Interviewer: The target is bis(5'-nucleosyl)-tetraphosphatase [asymmetrical] from unclassified Candidatus Peregrinibacteria: MSLILKTIGAILYRIENNQILYLLLQYPDKAWGFPKGIQDTGETFEQTAKREIWEETGIKKLELDTNHKFEFDYFCFYDGIKHHKFATLFLAKTEDKKVKISHEHLNFEWLNFEDALQKLTYDNNKRILKQAQEIIDKEKLGQ

The starting nanobody, numbered sequentially, is: DVQLVESGGGLVQPGGSLRLSCAASESTISKITMAWYRQGPGEQRELVAVITNDGLIAYADSVKGRFTISRDNAKNMVYLLMSNLRPEDTAVYYCNRYQKGPWGQGTQVTVSS

Computed backbone of the complex, before any changes:
Amino acid sequence: MSLILKTIGAILYRIENNQILYLLLQYPDKAWGFPKGIQDTGETFEQTAKREIWEETGIKKLELDTNHKFEFDYFCFYDGIKHHKFATLFLAKTEDKKVKISHEHLNFEWLNFEDALQKLTYDNNKRILKQAQEIIDKEKLGQ
Amino acid sequence: DVQLVESGGGLVQPGGSLRLSCAASESTISKITMAWYRQGPGEQRELVAVITNDGLIAYADSVKGRFTISRDNAKNMVYLLMSNLRPEDTAVYYCNRYQKGPWGQGTQVTVSS
């Protein structure tokens, strides 16, 4: 028997000295990934994303890109229970660099693209990071 | 205060029953995926049961068929009905948002002679 869960979050980035930095969190199983969490009843995907980023990182001010979101599903085991997770990640920009991780996370890092790609644990997240980098690069070139 | 308060524990004989309660002061608990966990003497905290915000339920194998998780939206409560209790069920029981912290004090359940 598996739990079916909707998880929503963001590929959260900031720009410092013309460098793109991505926020990664370390989860209790030691895996590194993007901030995301379970949708509450009555929330839109955007509301869940903003709430989960705030809860997990302390970052309130962000620009959520509703035109760029990444959806995927996967199976995992957590606490001995099989999960089928449907994940949605938005591309999101922040000017804030201060992070206060939630109690359940082990660590965080702001990383450039190459270091983030190497640090991410799962291939789905690596693929999505590559796509996010391409979108952001196109926006920088168009400036 | 965003802490969850567990209650309803106590001492019970093997084969007995207890109902644990989980209350939140500031959150609408009925909209949230909630879980019960337990931690026995010298053990790691383990999942007991989950109820999702849309009503899916899962149990750990050790309690399946004996424990029932439920939600009362009118009272903003989540419950764990424990039946046919065994000495192995002796633990401090905690409720929380699923996969979130921090943890409250919990409620002690002791199953013995």
């Amino acid at each position: 028997m598996s739990l079916i869960l909707k998880t929503i979050g963001a590929i959260l980035y900031r720009i410092e000295n013309n460098q793109i930095l991505y926020l990664l969190l370390q989860y209790p199983d030691k895996a590194w990934g993007f901030p995301k969490g379970i949708q509450d009843t009555g929330e839109t995907f955007e509301q869940t994303a903003k709430r989960e980023i705030w809860e997990e990182t302390g970052i309130k001010k962000l620009e959520l890109d509703t035109n760029h979101k990444f959806e995927f599903d996967y199976f995992c085991f957590y606490d001995g229970i099989k999960h089928h997770k449907f994940a949605t990640l938005f591309l999101a920009k922040t000017e804030d660099k201060k992070v206060k991780i939630s109690h359940e996370h082990l660590n965080f890092e702001w990383l450039n693209f190459e270091d983030a790609l190497q640090k991410l644990t799962y291939d789905n997240n690596k693929r999505i990071l590559k796509q996010a980098q391409e979108i952001i690069d196109k926006e920088k070139l168009g400036q | 205060d965003v802490q969850l308060v567990e209650s309803g524990g106590g001492l019970v004989q093997p084969g007995g029953s207890l109902r644990l309660s989980c209350a939140a002061s500031e959150s609408t608990i009925s909209k949230i995926t909630m879980a019960w966990y337990r931690q026995g003497p010298g053990e790691q905290r383990e999942l007991v049961a989950v109820i999702t915000n849309d009503g899916l339920i899962a149990y750990a194998d050790s309690v399946k068929g004996r424990f029932t998780i439920s939600r009362d939206n009118a009272k903003n409560m989540v419950y764990l009905l424990m039946s046919n209790l065994r000495p192995e069920d002796t633990a401090v029981y905690y409720c929380n948002r699923y996969q979130k912290g921090p943890w409250g004090q919990g409620t002690q359940v002791t199953v013995s002679s």

Designer: All structures and outcomes here are a model's predictions, plausible but unconfirmed by measurement.

Interviewer: The first candidate combines I57V in CDR2 with Y98E in CDR3. I57 grazes target L3, while Y98 contacts target I38 and hydrogen-bonds to H83. Is this bad news for predicted binding?

Designer: Yes, very bad. The model cannot place the binder reliably. A charge beside hydrophobic I38 may be costly, but neither substitution is isolated.

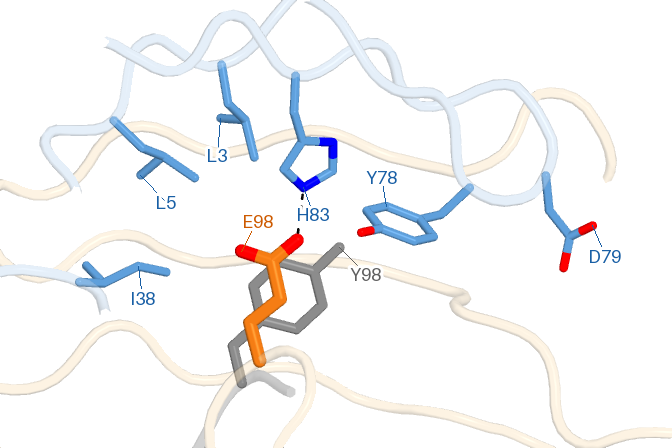
Y98E near target I38 and H83, with the old side chain gray, the new orange and target residues blue. Only one of the repeated predictions is pictured each time, with dashes for its possible hydrogen bonds; the text counts only contacts that most of the models share.

Interviewer: CDR1's I32 brushes target D40. Is I32K a predicted improvement?

Designer: Yes, and it becomes the incumbent. Lysine forms a salt bridge with D40, probably supplying a charge partner where isoleucine offers none.

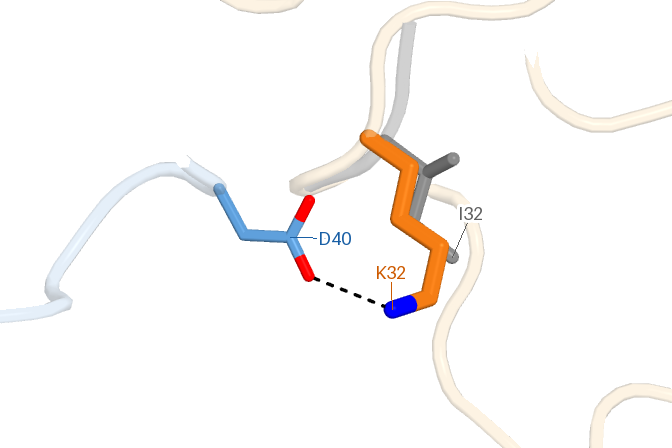
I32K with target D40.

Interviewer: CDR3's R97 pairs with target E55 but sits near positive R51. True or false: R97G changes predicted binding very little.

Designer: False; it deteriorates. Glycine makes no lasting contact, and binder K100 loses its bridges to target E56 and E104. Arginine's contribution apparently outweighs the repulsion.

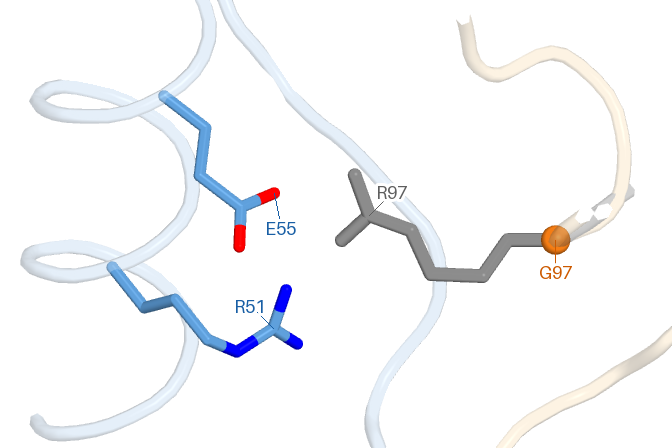
R97G with target R51 and E55.

Interviewer: CDR1's K31 rests against target T41, bonded backbone to backbone, and CDR2's A58 touches target L3 and I81. Are K31F and A58M together bad news?

Designer: Yes, predicted binding falls sharply. F31 keeps the same contacts and M58 additionally reaches target M1 and S2, so the contacts don't explain the loss.

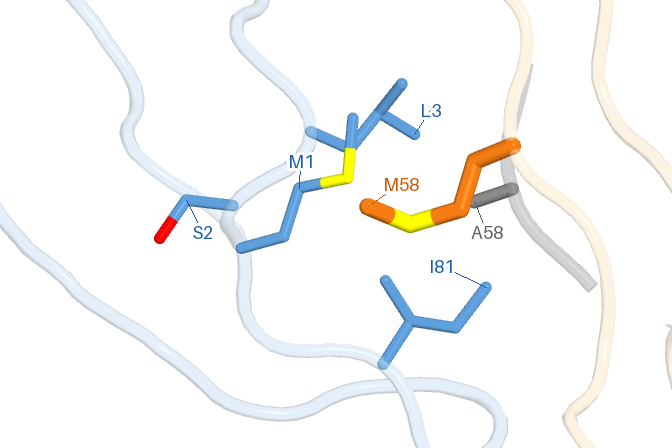
A58M with target M1, S2, L3 and I81.

Interviewer: CDR2's L56 lies against target I4. Does L56H improve on the incumbent?

Designer: No, they are predicted to be roughly equal. Histidine only skims target L3, suggesting leucine's contact with I4 contributes little.

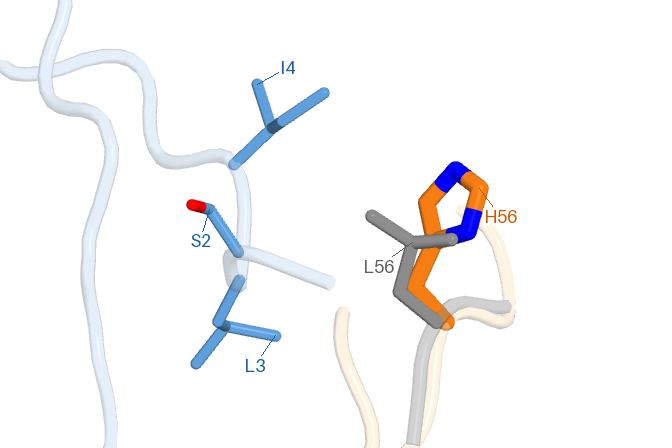
L56H with target S2, L3 and I4.

Interviewer: CDR2's N53 hydrogen-bonds to target T41 and the Q39 backbone, and CDR3's Q99 to target K85. True or false: N53S with Q99W makes little predicted difference.

Designer: False; it is far worse. Serine keeps only the T41 bond, and tryptophan trades K85 for contact with target P28 and Y78. Either lost bond could matter.

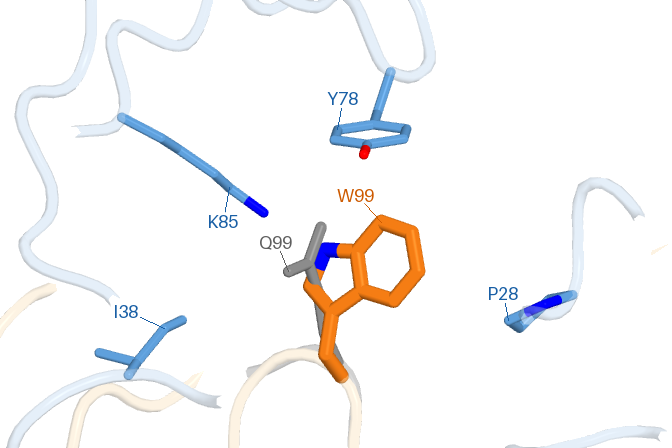
Q99W with target P28, Y78 and K85.

Interviewer: Back at L56, which touches target I4, is L56Q bad news?

Designer: No, good news for predicted binding, and it becomes the incumbent. Glutamine keeps that contact and hydrogen-bonds to I4's backbone. This bond, absent with leucine or histidine, probably explains the gain, even though binder Y98 loses touch with target L5 and I38.

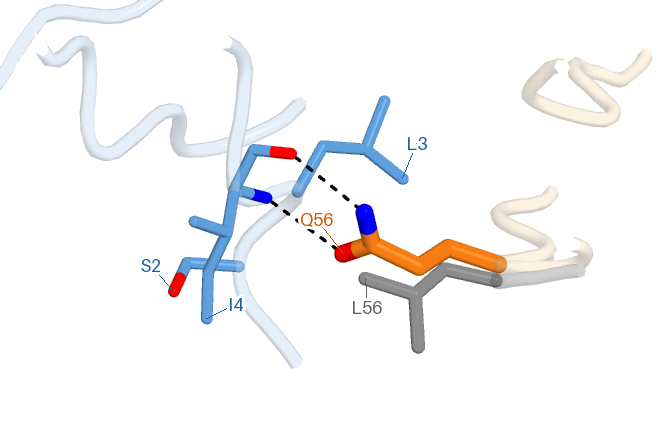
L56Q with target S2, L3 and I4.

Interviewer: K31 has its packing and backbone bond with target T41. Is K31R an improvement?

Designer: No, the prediction is about level. Arginine keeps both, as expected for a similar side chain and a bond made through the backbone.

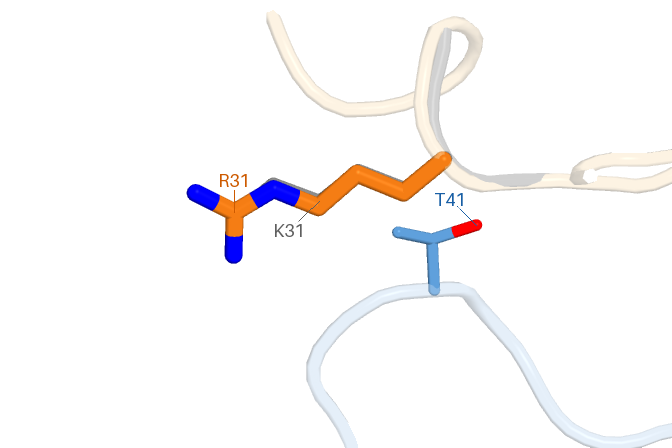
K31R with target T41.

Interviewer: CDR1's T33 lightly touches target I38. True or false: T33Y hardly changes predicted binding.

Designer: False; it weakens. Tyrosine meets target L5 and I38 and bonds to I4's backbone, but binder A58 loses target L3. The large ring may displace its neighbours.

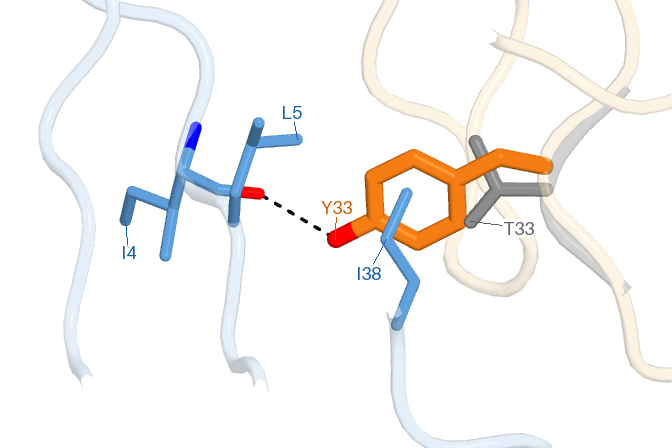
T33Y with target I4, L5 and I38.

Interviewer: N53 bonds to target Q39 and T41. Is N53K bad news?

Designer: Yes, predicted binding drops. Lysine lies along target Q39, D40 and T41 without either hydrogen bond or a salt bridge to D40. The missing bonds are the likely cost.

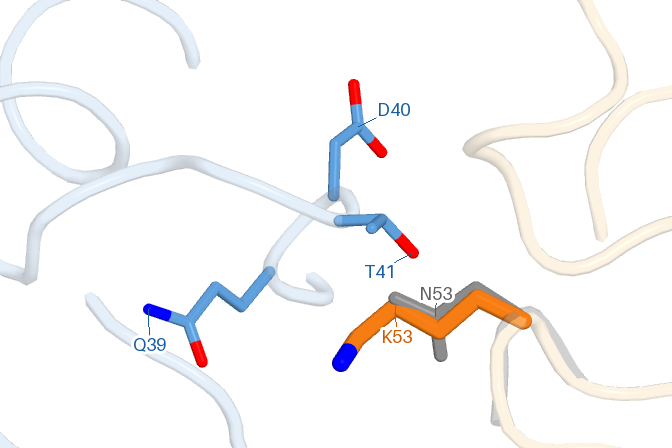
N53K with target Q39, D40 and T41.

Interviewer: Y98 currently touches and hydrogen-bonds to target H83. Does Y98T beat the incumbent?

Designer: No, it is a predicted tie. Threonine just brushes target I38, while framework L47 gains contacts with target Y78 and D79. The H83 bond seems dispensable, or those gains compensate.

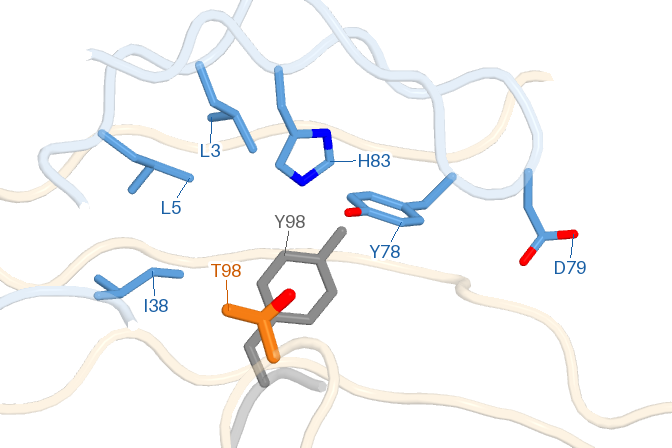
Y98T with target I38, Y78, D79 and H83.

Interviewer: Y98 has those H83 contacts, and Q99 now leans on target Y78. True or false: Y98L with Q99E changes little.

Designer: False; predicted binding improves, making this the incumbent. Leucine nestles against target I38 and H83, and glutamate forms a salt bridge with K85. Both look chemically well matched, though the credit cannot be divided.

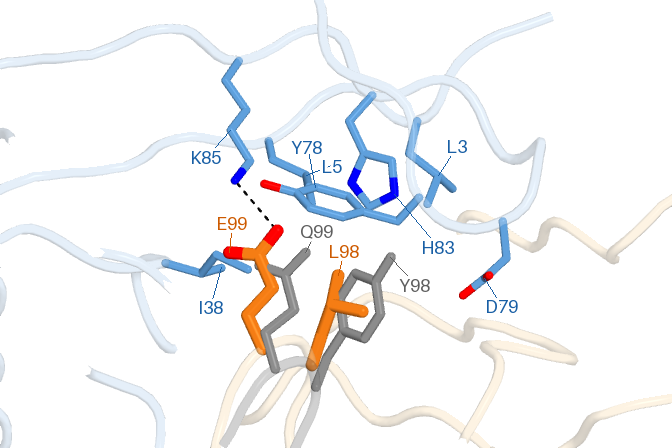
Y98L and Q99E with target I38, H83 and K85.

Interviewer: Is N53H bad news, given asparagine's bonds to target Q39 and T41?

Designer: No, neither good nor bad in the prediction. Histidine preserves both and adds contact with D40 and T41. Retaining the bonds may be what separates it from lysine and serine.

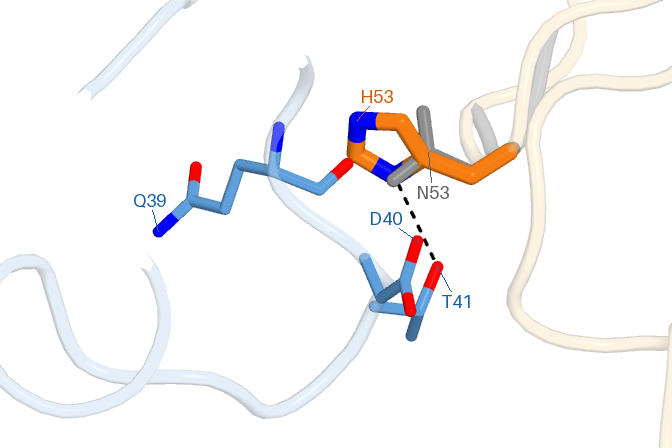
N53H with target Q39, D40 and T41.

Interviewer: Q56 touches target I4 and bonds to its backbone, and I57 grazes target L3. Is Q56L with I57T an improvement?

Designer: No, a predicted step backward. Leucine holds no stable contact, while threonine still grazes L3. That fits the earlier gain from glutamine, although I57T may contribute.

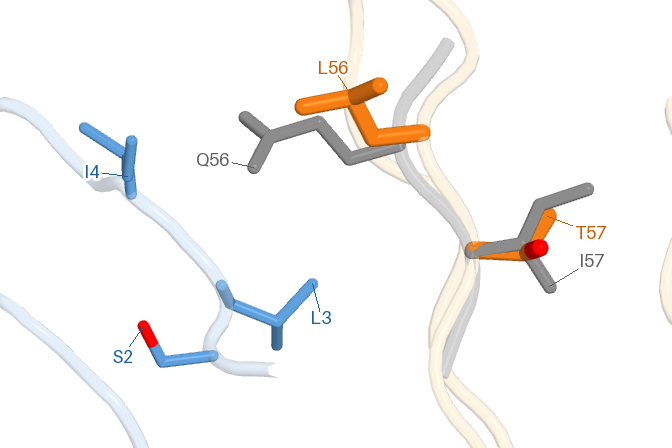
Q56L and I57T with target S2, L3 and I4.

Interviewer: E99 pairs with target K85. True or false: E99K leaves predicted binding much the same.

Designer: False; it deteriorates. Lysine lies against target Y78, the bridge disappears, and binder L98 loses target H83. This suggests the negative charge matters in its own right.

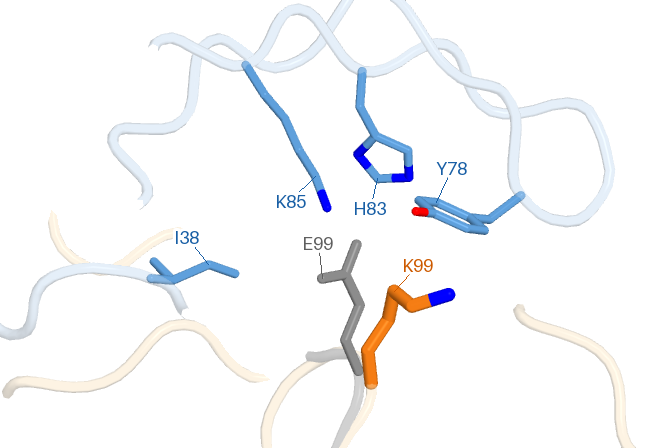
E99K with target Y78, H83 and K85.

Interviewer: K31 still sits against target T41. In this incumbent, is K31R bad news?

Designer: No, it is predicted to be neutral. The packing and backbone bond persist, so the two residues again look interchangeable.

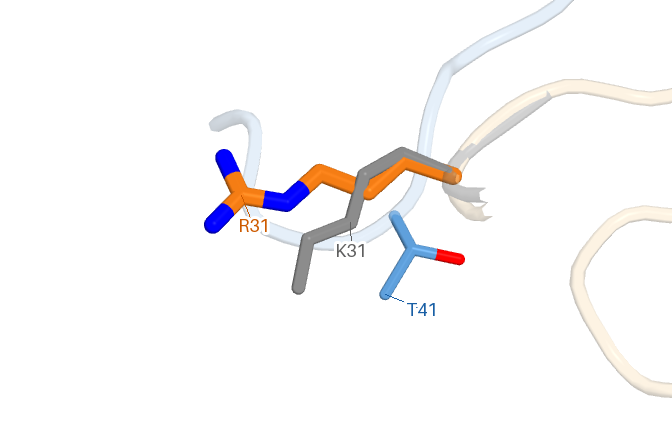
K31R with target T41.

Interviewer: K32 bridges to target D40, and L98 contacts target I38 and H83. Is K32H with L98Q an improvement?

Designer: No, a large predicted step backward. Histidine offers D40 only a hydrogen bond, while glutamine touches I38 and bonds to H83. The lost charge pair, the added polarity beside I38, or both could be responsible.

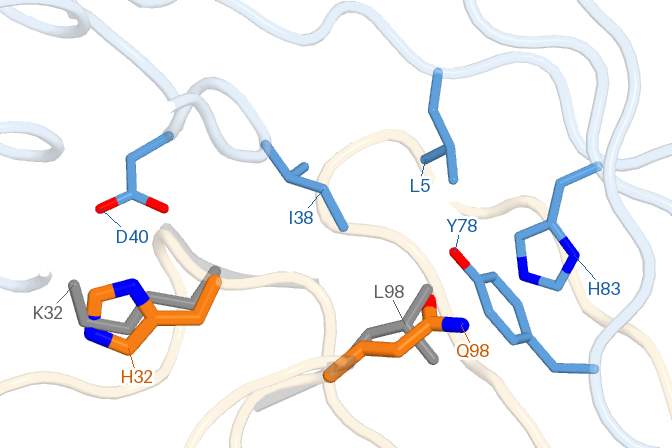
L98Q and K32H with target I38, D40 and H83.

Interviewer: CDR2's V50 touches target L3. True or false: V50F has little predicted effect.

Designer: False; it is much worse. Phenylalanine reaches target L3 and I81, but binder L47 loses its bond to D79, Q56 its packing against I4, and A58 its contact with L3. The ring probably crowds the patch.

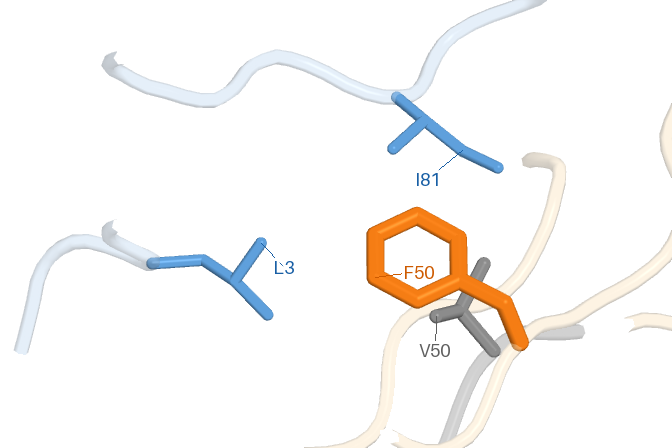
V50F with target L3 and I81.

Interviewer: Which design is best overall?

Designer: The one carrying I32K, L56Q, Y98L and Q99E. Its modelled interface is confident, and it is predicted to bind far better than the start: DVQLVESGGGLVQPGGSLRLSCAASESTISKKTMAWYRQGPGEQRELVAVITNDGQIAYADSVKGRFTISRDNAKNMVYLLMSNLRPEDTAVYYCNRLEKGPWGQGTQVTVSS

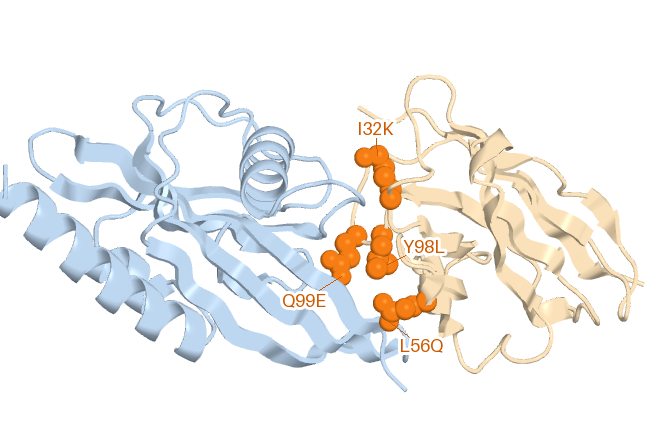
The final complex, with the target pale blue, the binder pale orange and substituted side chains as orange spheres.

Interviewer: What does this target want from a binder?

Designer: The predictions favor matched charges: binder K32 for target D40, R97 for E55, and E99 for K85. Binder K100 also engages target E52, E55, E56 and E104, though no candidate substitutes it.

They favor hydrogen bonds to the target's backbone, from glutamine at 56 to I4 and from asparagine or histidine at 53 to Q39, with a further bond to T41. Lysine or arginine serves at 31. Leucine suits 98, beside target I38 and H83, at least alongside E99, while L47, V50 and A58 cover the hydrophobic patch at target L3 and I81.

They disfavor removing R97, lysine at 53 or 99, and large rings at 33 or 50. Methionine at 58 and glutamate or glutamine at 98 are suspect, but appear only in paired substitutions. Extra contact alone does not bring better predicted binding.